Segregation and condensation protein B is a bacterial protein that helps organize chromosomes, and the target here is a version from Spirochaetota, possibly a single domain of it. The site is a broad surface of helices and loops with a little strand, mixing hydrophobic and charged residues.

Target sequence: MNEQLDLDAALISAILFLENEPISEEKLAKISGLTLEQTSLALQRICSEFDQPIHGFAPIRREERWIFAPKLAFWDKLKDHYGKRNEMRLSRAAMETLAIIAYSQPITRAEIEAIRGVNVDAMVRLLLEKNLIAEISKRDVPGKPMQYGTTKEFLRCFGLNSIEDLPKLDEVENSRFSRLETPEG

The starting design is a 69-residue minibinder with two helices joined by a loop: SLIKALEEFAKQARERAKKILKRLKEAPSGGGFYEDISKLELAEQAEEFAEVLEEIAKKLKKEEKKKKR

The two are predicted to dock like this:
């Protein structure tokens, strides 16, 4: 009985190895000649085996379909060779700058620097390059400094439908945030 | 308050990360491994963003205590 389950699991795993796309349990049963119950038990046995650390890939079940895939835990080691999307990862400093812009927009570079306490030229350039912020307009004061705000790409990355989905500030608090430099006093 | 707004945004960013991870677990991908990796990285970035927002809120709390003295 346990020996038969192992043979069933071996057959189902061979079918999974040959399949290039997710496959249903019904189709696995049809190809293998097993019942649905036998197929389900075989899949559980395969999952138990491939949980062991010696295995670099495992069966993955999503929406009633199965496929072998590499374990995600190895991605940190593999991404430099097999990865295609390194550009969207922001440093901590860039994230701090982005948060300030999101809540204080429209905001100038000088205002961002006053809040951060450091030069932000590199961070602003990076955020522009990644299309997370954009130049909005020049402020109507001497020097006509450029003002920045967030983009649709920012909304997409953080799961917002619009900038109005940010937690709301009342008008007094919003004005204070935009001018976190020391008030005259 | 601005502090409360930042804390709420951090909560939303963490909820974004949880939603991504839940969908990653539940939905098969036509692109398989590489599409899953892109989603995993997006979730990790959202969690890091939440930490940044919380740190800014902590700084502002300290500044408010300093002013009340």
């Amino acid at each position: 009985m346990n020996e038969q389950l192992d043979l069933d699991a071996a057959l189902i795993s061979a079918i999974l190895f040959l399949e290039n796309e997710p496959i249903s349990e019904e189709k696995l049963a049809k190809i293998s000649g097993l019942t649905l119950e036998q197929t389900s038990l075989a899949l559980q046995r395969i999952c138990s085996e491939f949980d062991q650390p010696i295995h670099g890939f495992a069966p993955i079940r999503r929406e009633e379909r199965w496929i072998f895939a590499p374990k995600l835990a190895f991605w940190d080691k593999l991404k430099d060779h097999y990865g295609k999307r390194n550009e969207m990862r922001l440093s901590r400093a860039a994230m701090e700058t982005l948060a300030i812009i999101a809540y204080s927009q429209p905001i100038t570079r000088a205002e961002i620097e006053a809040i951060r306490g450091v030069n932000v030229d590199a961070m602003v350039r990076l955020l522009l390059e990644k299309n997370l912020i954009a130049e909005i307009s020049k402020r109507d004061v001497p020097g006509k400094p450029m003002q920045y705000g967030t983009t649709k790409e920012f909304l997409r990355c953080f799961g917002l439908n619009s900038i109005e989905d940010l937690p709301k500030l009342d008008e007094v608090e919003n004005s204070r945030f935009s001018r976190l430099e020391t008030p005259e006093g | 308050s601005l502090i409360k707004a930042l804390e709420e945004f951090a909560k939303q960013a963490r909820e974004r990360a949880k939603k991504i991870l839940k969908r990653l677990k539940e939905a098969p991908s036509g692109g398989g491994f590489y599409e899953d990796i892109s989603k995993l990285e997006l979730a990790e970035q959202a969690e890091e963003f939440a930490e940044v927002l919380e740190e800014i809120a902590k700084k502002l709390k300290k500044e408010e205590k300093k002013k009340k003295r």

Every structure and every effect on binding below is computed from models of the complex, and none is measured. Each candidate makes one or more swaps in the best design so far, called the incumbent, and is compared with it.

## Candidate 1: p.Glu63Lys

The swap p.Glu63Lys, late in the binder's second helix, is predicted to leave binding about the same. Neither side chain keeps a steady contact with the target, so the reversed charge seems to have little to act on. The starting design remains the incumbent.

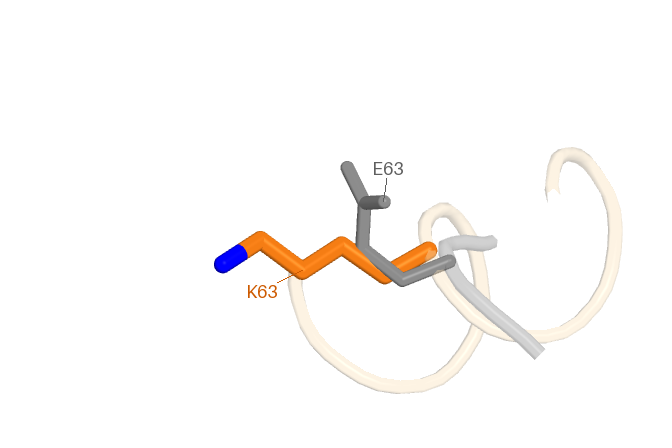
p.Glu63Lys, with the old side chain in gray and the new in orange; target residues, blue in close-ups, are too distant to appear here. Throughout, dashed lines are the polar contacts of just the one model drawn; the description keeps to bonds found in a majority of the models.

## Candidate 2: p.Arg16Tyr

In the first helix, p.Arg16Tyr is predicted to improve binding. The arginine only grazes the target from Arg156 to Gly159. Tyrosine rests against target Phe158 and Gly159 and hydrogen-bonds to the backbone of Arg156, while the binder shifts its pose. A ring tipped with a hydroxyl plausibly suits this helix end, which offers both a packing surface and exposed backbone. Tyr16 is carried forward.

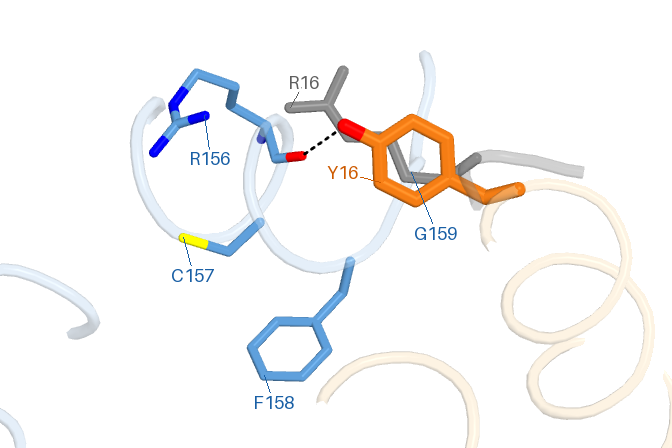
p.Arg16Tyr beside target Arg156, Cys157, Phe158 and Gly159.

## Candidate 3: p.Tyr16Asn/p.Phe33Tyr

With one swap in each helix, p.Tyr16Asn/p.Phe33Tyr is predicted to impair binding. The shorter Asn16 still touches target Gly159 but loses Phe158 and the backbone hydrogen bond. Tyr33 keeps target Pro70 while trading Trp75 and Leu78 for Ala69 and Leu72. Either swap could be responsible, and neither is kept.

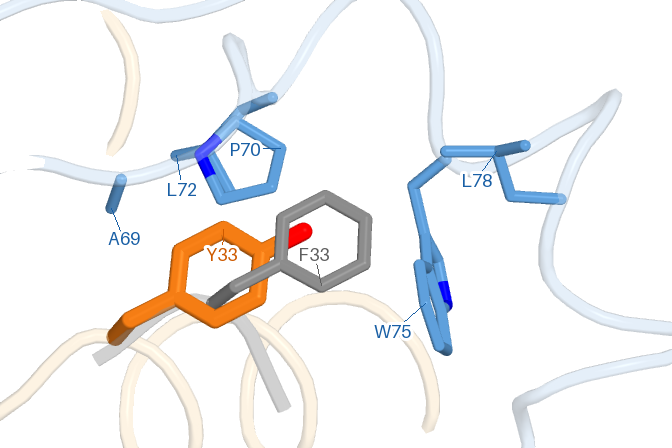
p.Phe33Tyr among target Ala69, Pro70, Leu72, Trp75 and Leu78.

## Candidate 4: p.Tyr16Ile

The single swap p.Tyr16Ile is predicted to impair binding severely. The binder can no longer be placed reliably on the target, so there are no new contacts to interpret. Isoleucine has neither a flat ring nor a hydrogen-bonding side chain, which may make it a poor partner for the target backbone around Arg156. Tyr16 stays.

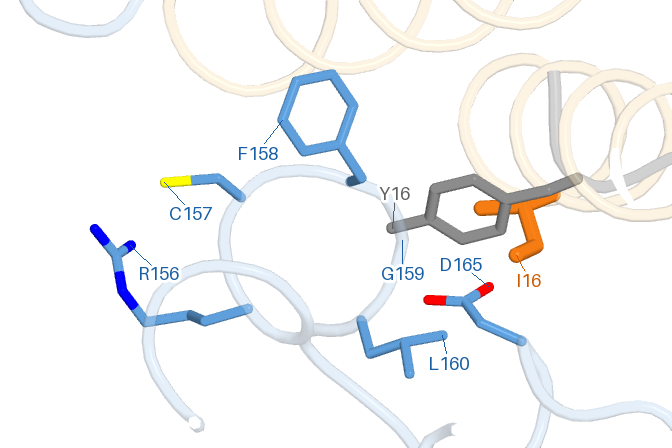
p.Tyr16Ile with target Arg156 through Leu160, and Asp165.

## Candidate 5: p.Phe49Arg

Midway along the second helix, p.Phe49Arg is predicted to impair binding greatly. Phe49 sits in a hydrophobic patch formed by target Met95, Leu98, Ala99, Phe154 and Phe158. With arginine there, no trustworthy arrangement of the complex emerges. The likely cause is the cost of burying a charge among nonpolar side chains, and the swap is dropped.

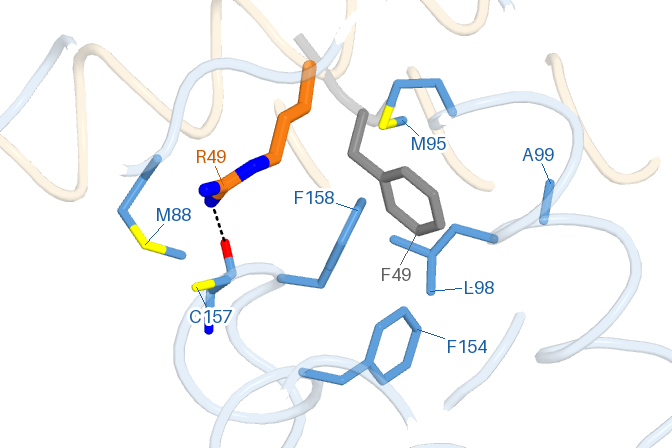
p.Phe49Arg with target residues including Met95, Leu98, Ala99, Phe154 and Phe158.

## Candidate 6: p.Tyr16Thr/p.Glu51Tyr

For p.Tyr16Thr/p.Glu51Tyr, the prediction is sharply impaired binding. The pair removes both the tyrosine that meets the target around Phe158 and the second helix's salt bridge from Glu51 to target Arg92. The resulting pose is too uncertain to read, and the damage cannot be divided between the swaps. Both are discarded.

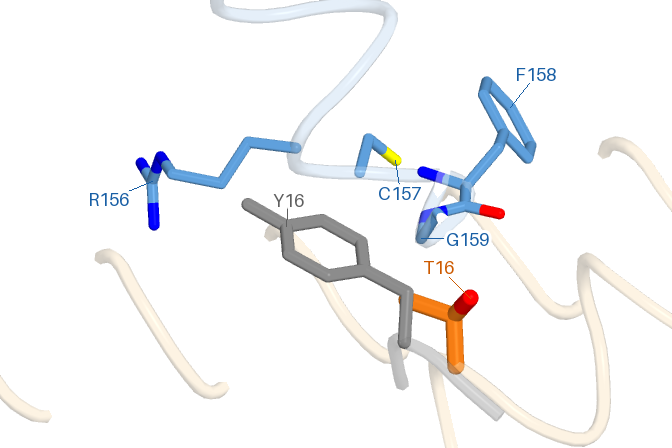
p.Tyr16Thr next to target Arg156 through Gly159.

## Candidate 7: p.Ala27Ser/p.Glu48Asp

Together, p.Ala27Ser/p.Glu48Asp are predicted to improve binding. In the binder's loop, Ala27 makes a backbone hydrogen bond to target Arg62, whereas Ser27 has no lasting contact. In the second helix, the shorter Asp48 preserves the salt bridge to target Arg89 but lets go of Met95.

These local losses do not explain the gain. The pose also shifts, bringing binder Glu8, Phe9 and Gln12 onto target Pro167, although Ala5 leaves that proline and Phe9 leaves target Leu160. The reseated first helix may be what helps. Both swaps enter the incumbent, with neither credited alone.

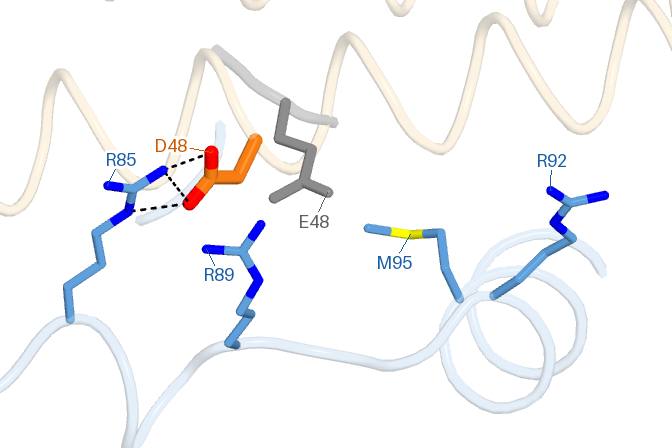
p.Glu48Asp with target Arg85, Arg89, Arg92 and Met95.

## Candidate 8: p.Phe33Tyr

Tried by itself, p.Phe33Tyr is predicted to impair binding. Early in the second helix, Phe33 lies against target Ala69, Pro70, Leu72 and Trp75, of which tyrosine retains only Ala69 and Pro70. Farther off, binder Lys59 loses its salt bridge to target Glu96. The added hydroxyl may be awkward to accommodate on this largely nonpolar surface, and Phe33 is retained.

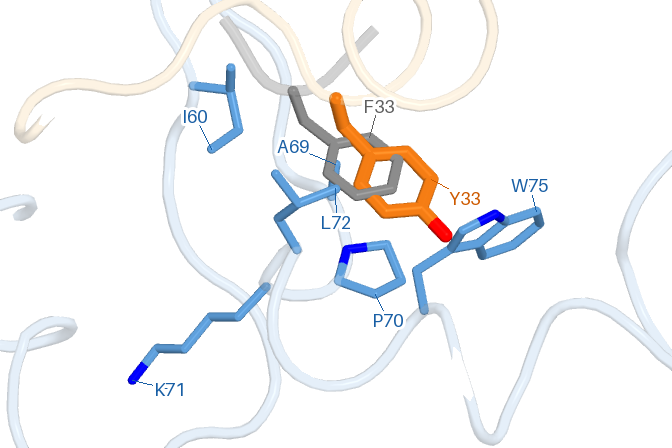
p.Phe33Tyr near target residues including Ala69, Pro70, Leu72 and Trp75.

## Candidate 9: p.Leu2Ile/p.Ile37Glu

Predicted binding hardly moves with p.Leu2Ile/p.Ile37Glu. At the start of the first helix, Ile2 keeps leucine's contact with target Leu169 and adds Tyr103 and Phe177 in a shifted pose. In the second helix, Glu37 holds on to target Trp75 but loses Leu72. A gain may offset a loss, or both may be unimportant. The incumbent stands.

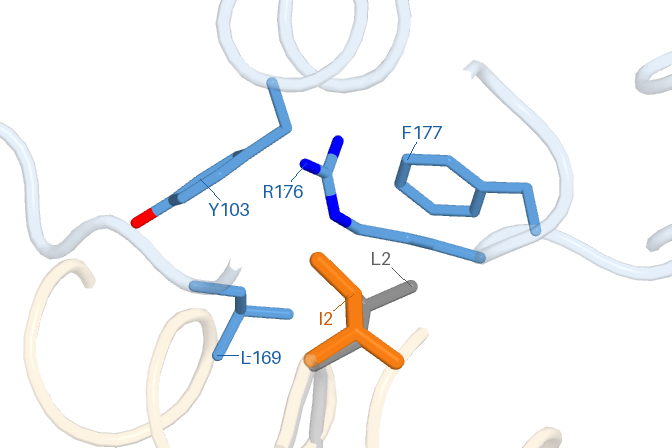
p.Leu2Ile, with the old binder laid onto the new pose, beside target Tyr103, Leu169, Arg176 and Phe177.

## Candidate 10: p.Tyr16Leu

Back in the first helix, p.Tyr16Leu is predicted to impair binding heavily. Tyrosine's packing and its hydrogen bond to target Arg156 give way to a complex with no dependable pose. Since leucine and isoleucine both have this effect, while designs with arginine or asparagine still dock, hydrophobic bulk alone appears not to suit the position. The swap is rejected.

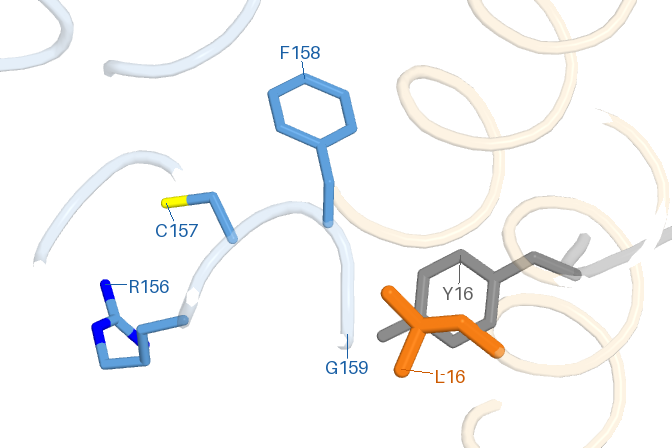
p.Tyr16Leu alongside target Arg156, Cys157, Phe158 and Gly159.

## Candidate 11: p.Ala13Leu

One helical turn earlier, p.Ala13Leu is predicted to improve binding. Alanine makes no consistent contact, but leucine reaches target Phe158, a ring that binder Tyr16 and Phe49 already touch. Binder Gln45 now meets that ring too, and Ala5 and Phe9 regain target Pro167 and Leu160, respectively. The larger side chain probably fills spare room in the hydrophobic center of the interface. Leu13 joins the incumbent.

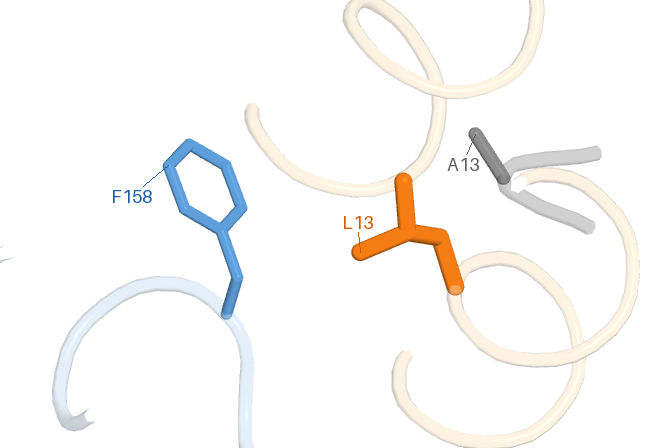
p.Ala13Leu and target Phe158.

## Candidate 12: p.Ser38Asp/p.Glu63Lys

The second-helix pair p.Ser38Asp/p.Glu63Lys is predicted to improve binding. Position 38 has no stable target contact before or after. In this incumbent, however, Glu63 lies near the similarly charged target Glu181, and Lys63 removes that pairing while resting on target Leu180.

Relief of repulsion is a reasonable explanation, and it fits the neutral result in candidate 1, where Glu63 has no such steady neighbor. A contribution from Asp38 cannot be excluded. Both swaps are carried forward.

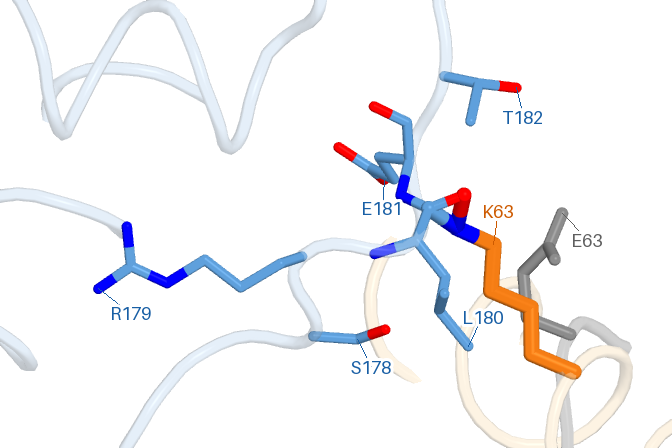
p.Glu63Lys beside target Ser178 through Thr182, including Leu180 and Glu181.

## Candidate 13: p.Lys4Glu/p.Ile37Phe

No appreciable change in binding is predicted for p.Lys4Glu/p.Ile37Phe. Position 4, in the first helix, does not engage the target with either charge. Phe37 leans on target Trp75 as isoleucine does, while binder Phe33 loses its contact with that tryptophan. The larger side chain seems to bring no net benefit, and neither swap is adopted.

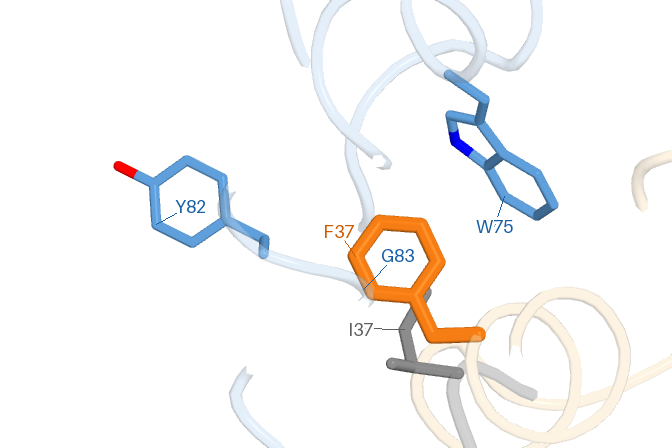
p.Ile37Phe with target Trp75, Tyr82 and Gly83.

## Candidate 14: p.Phe9Met

The first-helix swap p.Phe9Met is predicted to impair binding by a wide margin. Phe9 nestles among target Tyr103, Phe154, Leu160, Leu166 and Pro167. Methionine keeps the leucines but loses the aromatic partners and the proline, and binder Ala5 and Ile56 shed contacts as well. A slim, flexible chain apparently cannot stand in for a broad ring here, even though both are hydrophobic. The incumbent keeps Phe9.

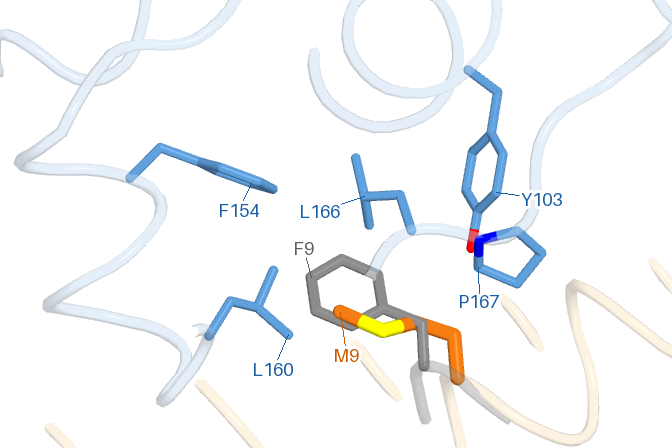
p.Phe9Met among target Tyr103, Phe154, Leu160, Leu166 and Pro167.

## Candidate 15: p.Lys67Arg

Near the binder's C terminus, p.Lys67Arg leaves predicted binding essentially unchanged. The swap preserves the positive charge, and neither side chain settles against the target, so a neutral result is unsurprising. Lys67 remains.

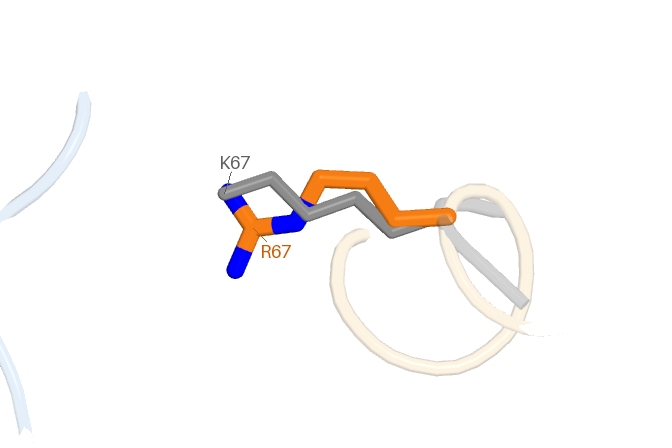
p.Lys67Arg, with the old binder laid onto the new pose and no target residue near enough to draw.

## Candidate 16: p.Ile37Phe/p.Glu47Arg

The combination p.Ile37Phe/p.Glu47Arg, both in the second helix, is predicted to bind about as well as the incumbent. Position 47 has no regular partner on the target either way. Phe37 extends beyond target Trp75 to Leu78, Lys79 and Gly83, but binder Phe33 again loses Trp75. The binder's rings may be competing for that tryptophan. The pair is set aside.

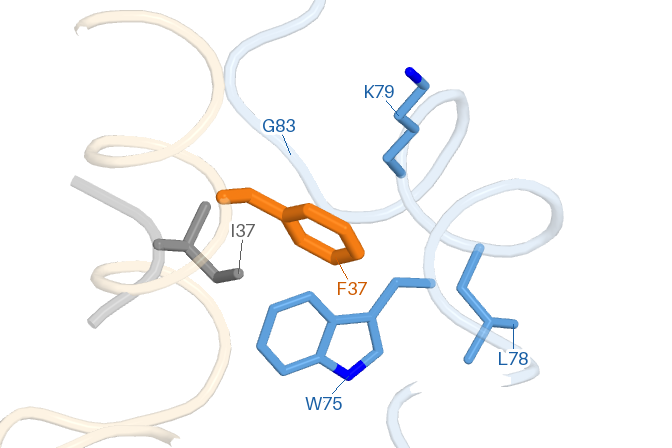
p.Ile37Phe next to target Trp75, Leu78, Lys79 and Gly83.

## Candidate 17: p.Phe33Ile/p.Ile37Phe

Exchanging residues a turn apart, p.Phe33Ile/p.Ile37Phe has little predicted effect on binding. Ile33 retains only target Pro70, giving up Ala69, Leu72 and Trp75, while Phe37 covers Trp75 and adds Leu78 and Lys79. Binder Asp36 and Leu40 also pick up target Trp75 and Lys79, respectively. This redistributed packing may make up for the missing ring at position 33. The incumbent is unchanged.

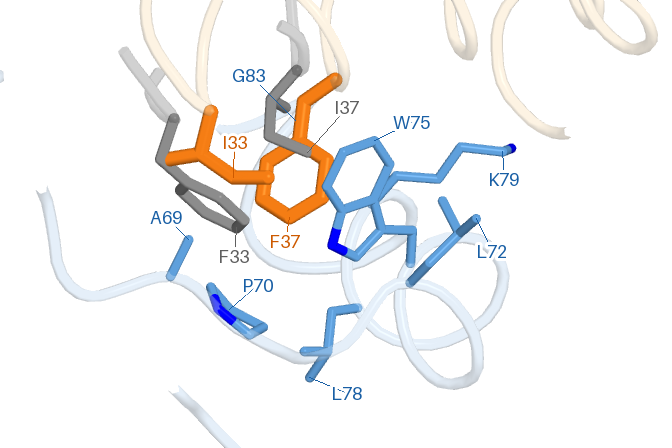
p.Phe33Ile/p.Ile37Phe with target Ala69, Pro70, Leu72, Trp75, Leu78, Lys79 and Gly83.

## The resulting design

The best design overall is candidate 12: SLIKALEEFAKQLREYAKKILKRLKESPSGGGFYEDIDKLELAEQAEDFAEVLEEIAKKLKKKEKKKKR

It carries p.Ala13Leu/p.Arg16Tyr/p.Ala27Ser/p.Ser38Asp/p.Glu48Asp/p.Glu63Lys. It is predicted to bind far better than the starting design, and its interface is modelled with confidence.

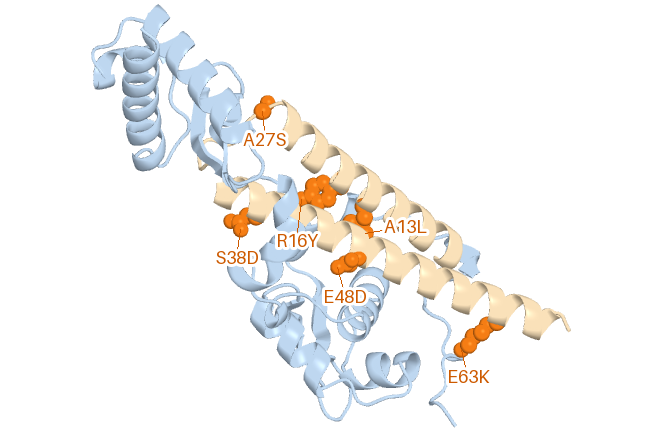
The whole final complex, with the target in pale blue, the binder in pale orange and the side chains that differ from the start as orange spheres.

## What this target wants from a binder

The predictions favor a hydrophobic center built from both binder helices. Phe9 supplies a ring to the pocket around target Tyr103, Phe154 and Pro167, Phe49 covers the patch around target Met95 and Phe158, and Leu13 adds nonpolar reach toward Phe158. At position 16, tyrosine is the best residue tried, combining packing with hydrogen bonds to the target backbone at Arg156 and Cys157.

Around that center, the favored design matches charges. Binder Glu44 and Asp48 pair with target Arg89, Glu51 and Glu55 with target Arg92, and Lys59 with target Glu96, though no swap isolates the value of these bridges. Lys63 avoids placing an acid beside target Glu181. The patch around target Trp75 is more forgiving, accepting several combinations at binder positions 33 and 37 without a predicted gain.

The predictions argue against methionine at binder position 9, aliphatic side chains at 16, tyrosine at 33 and a buried charge such as arginine at 49.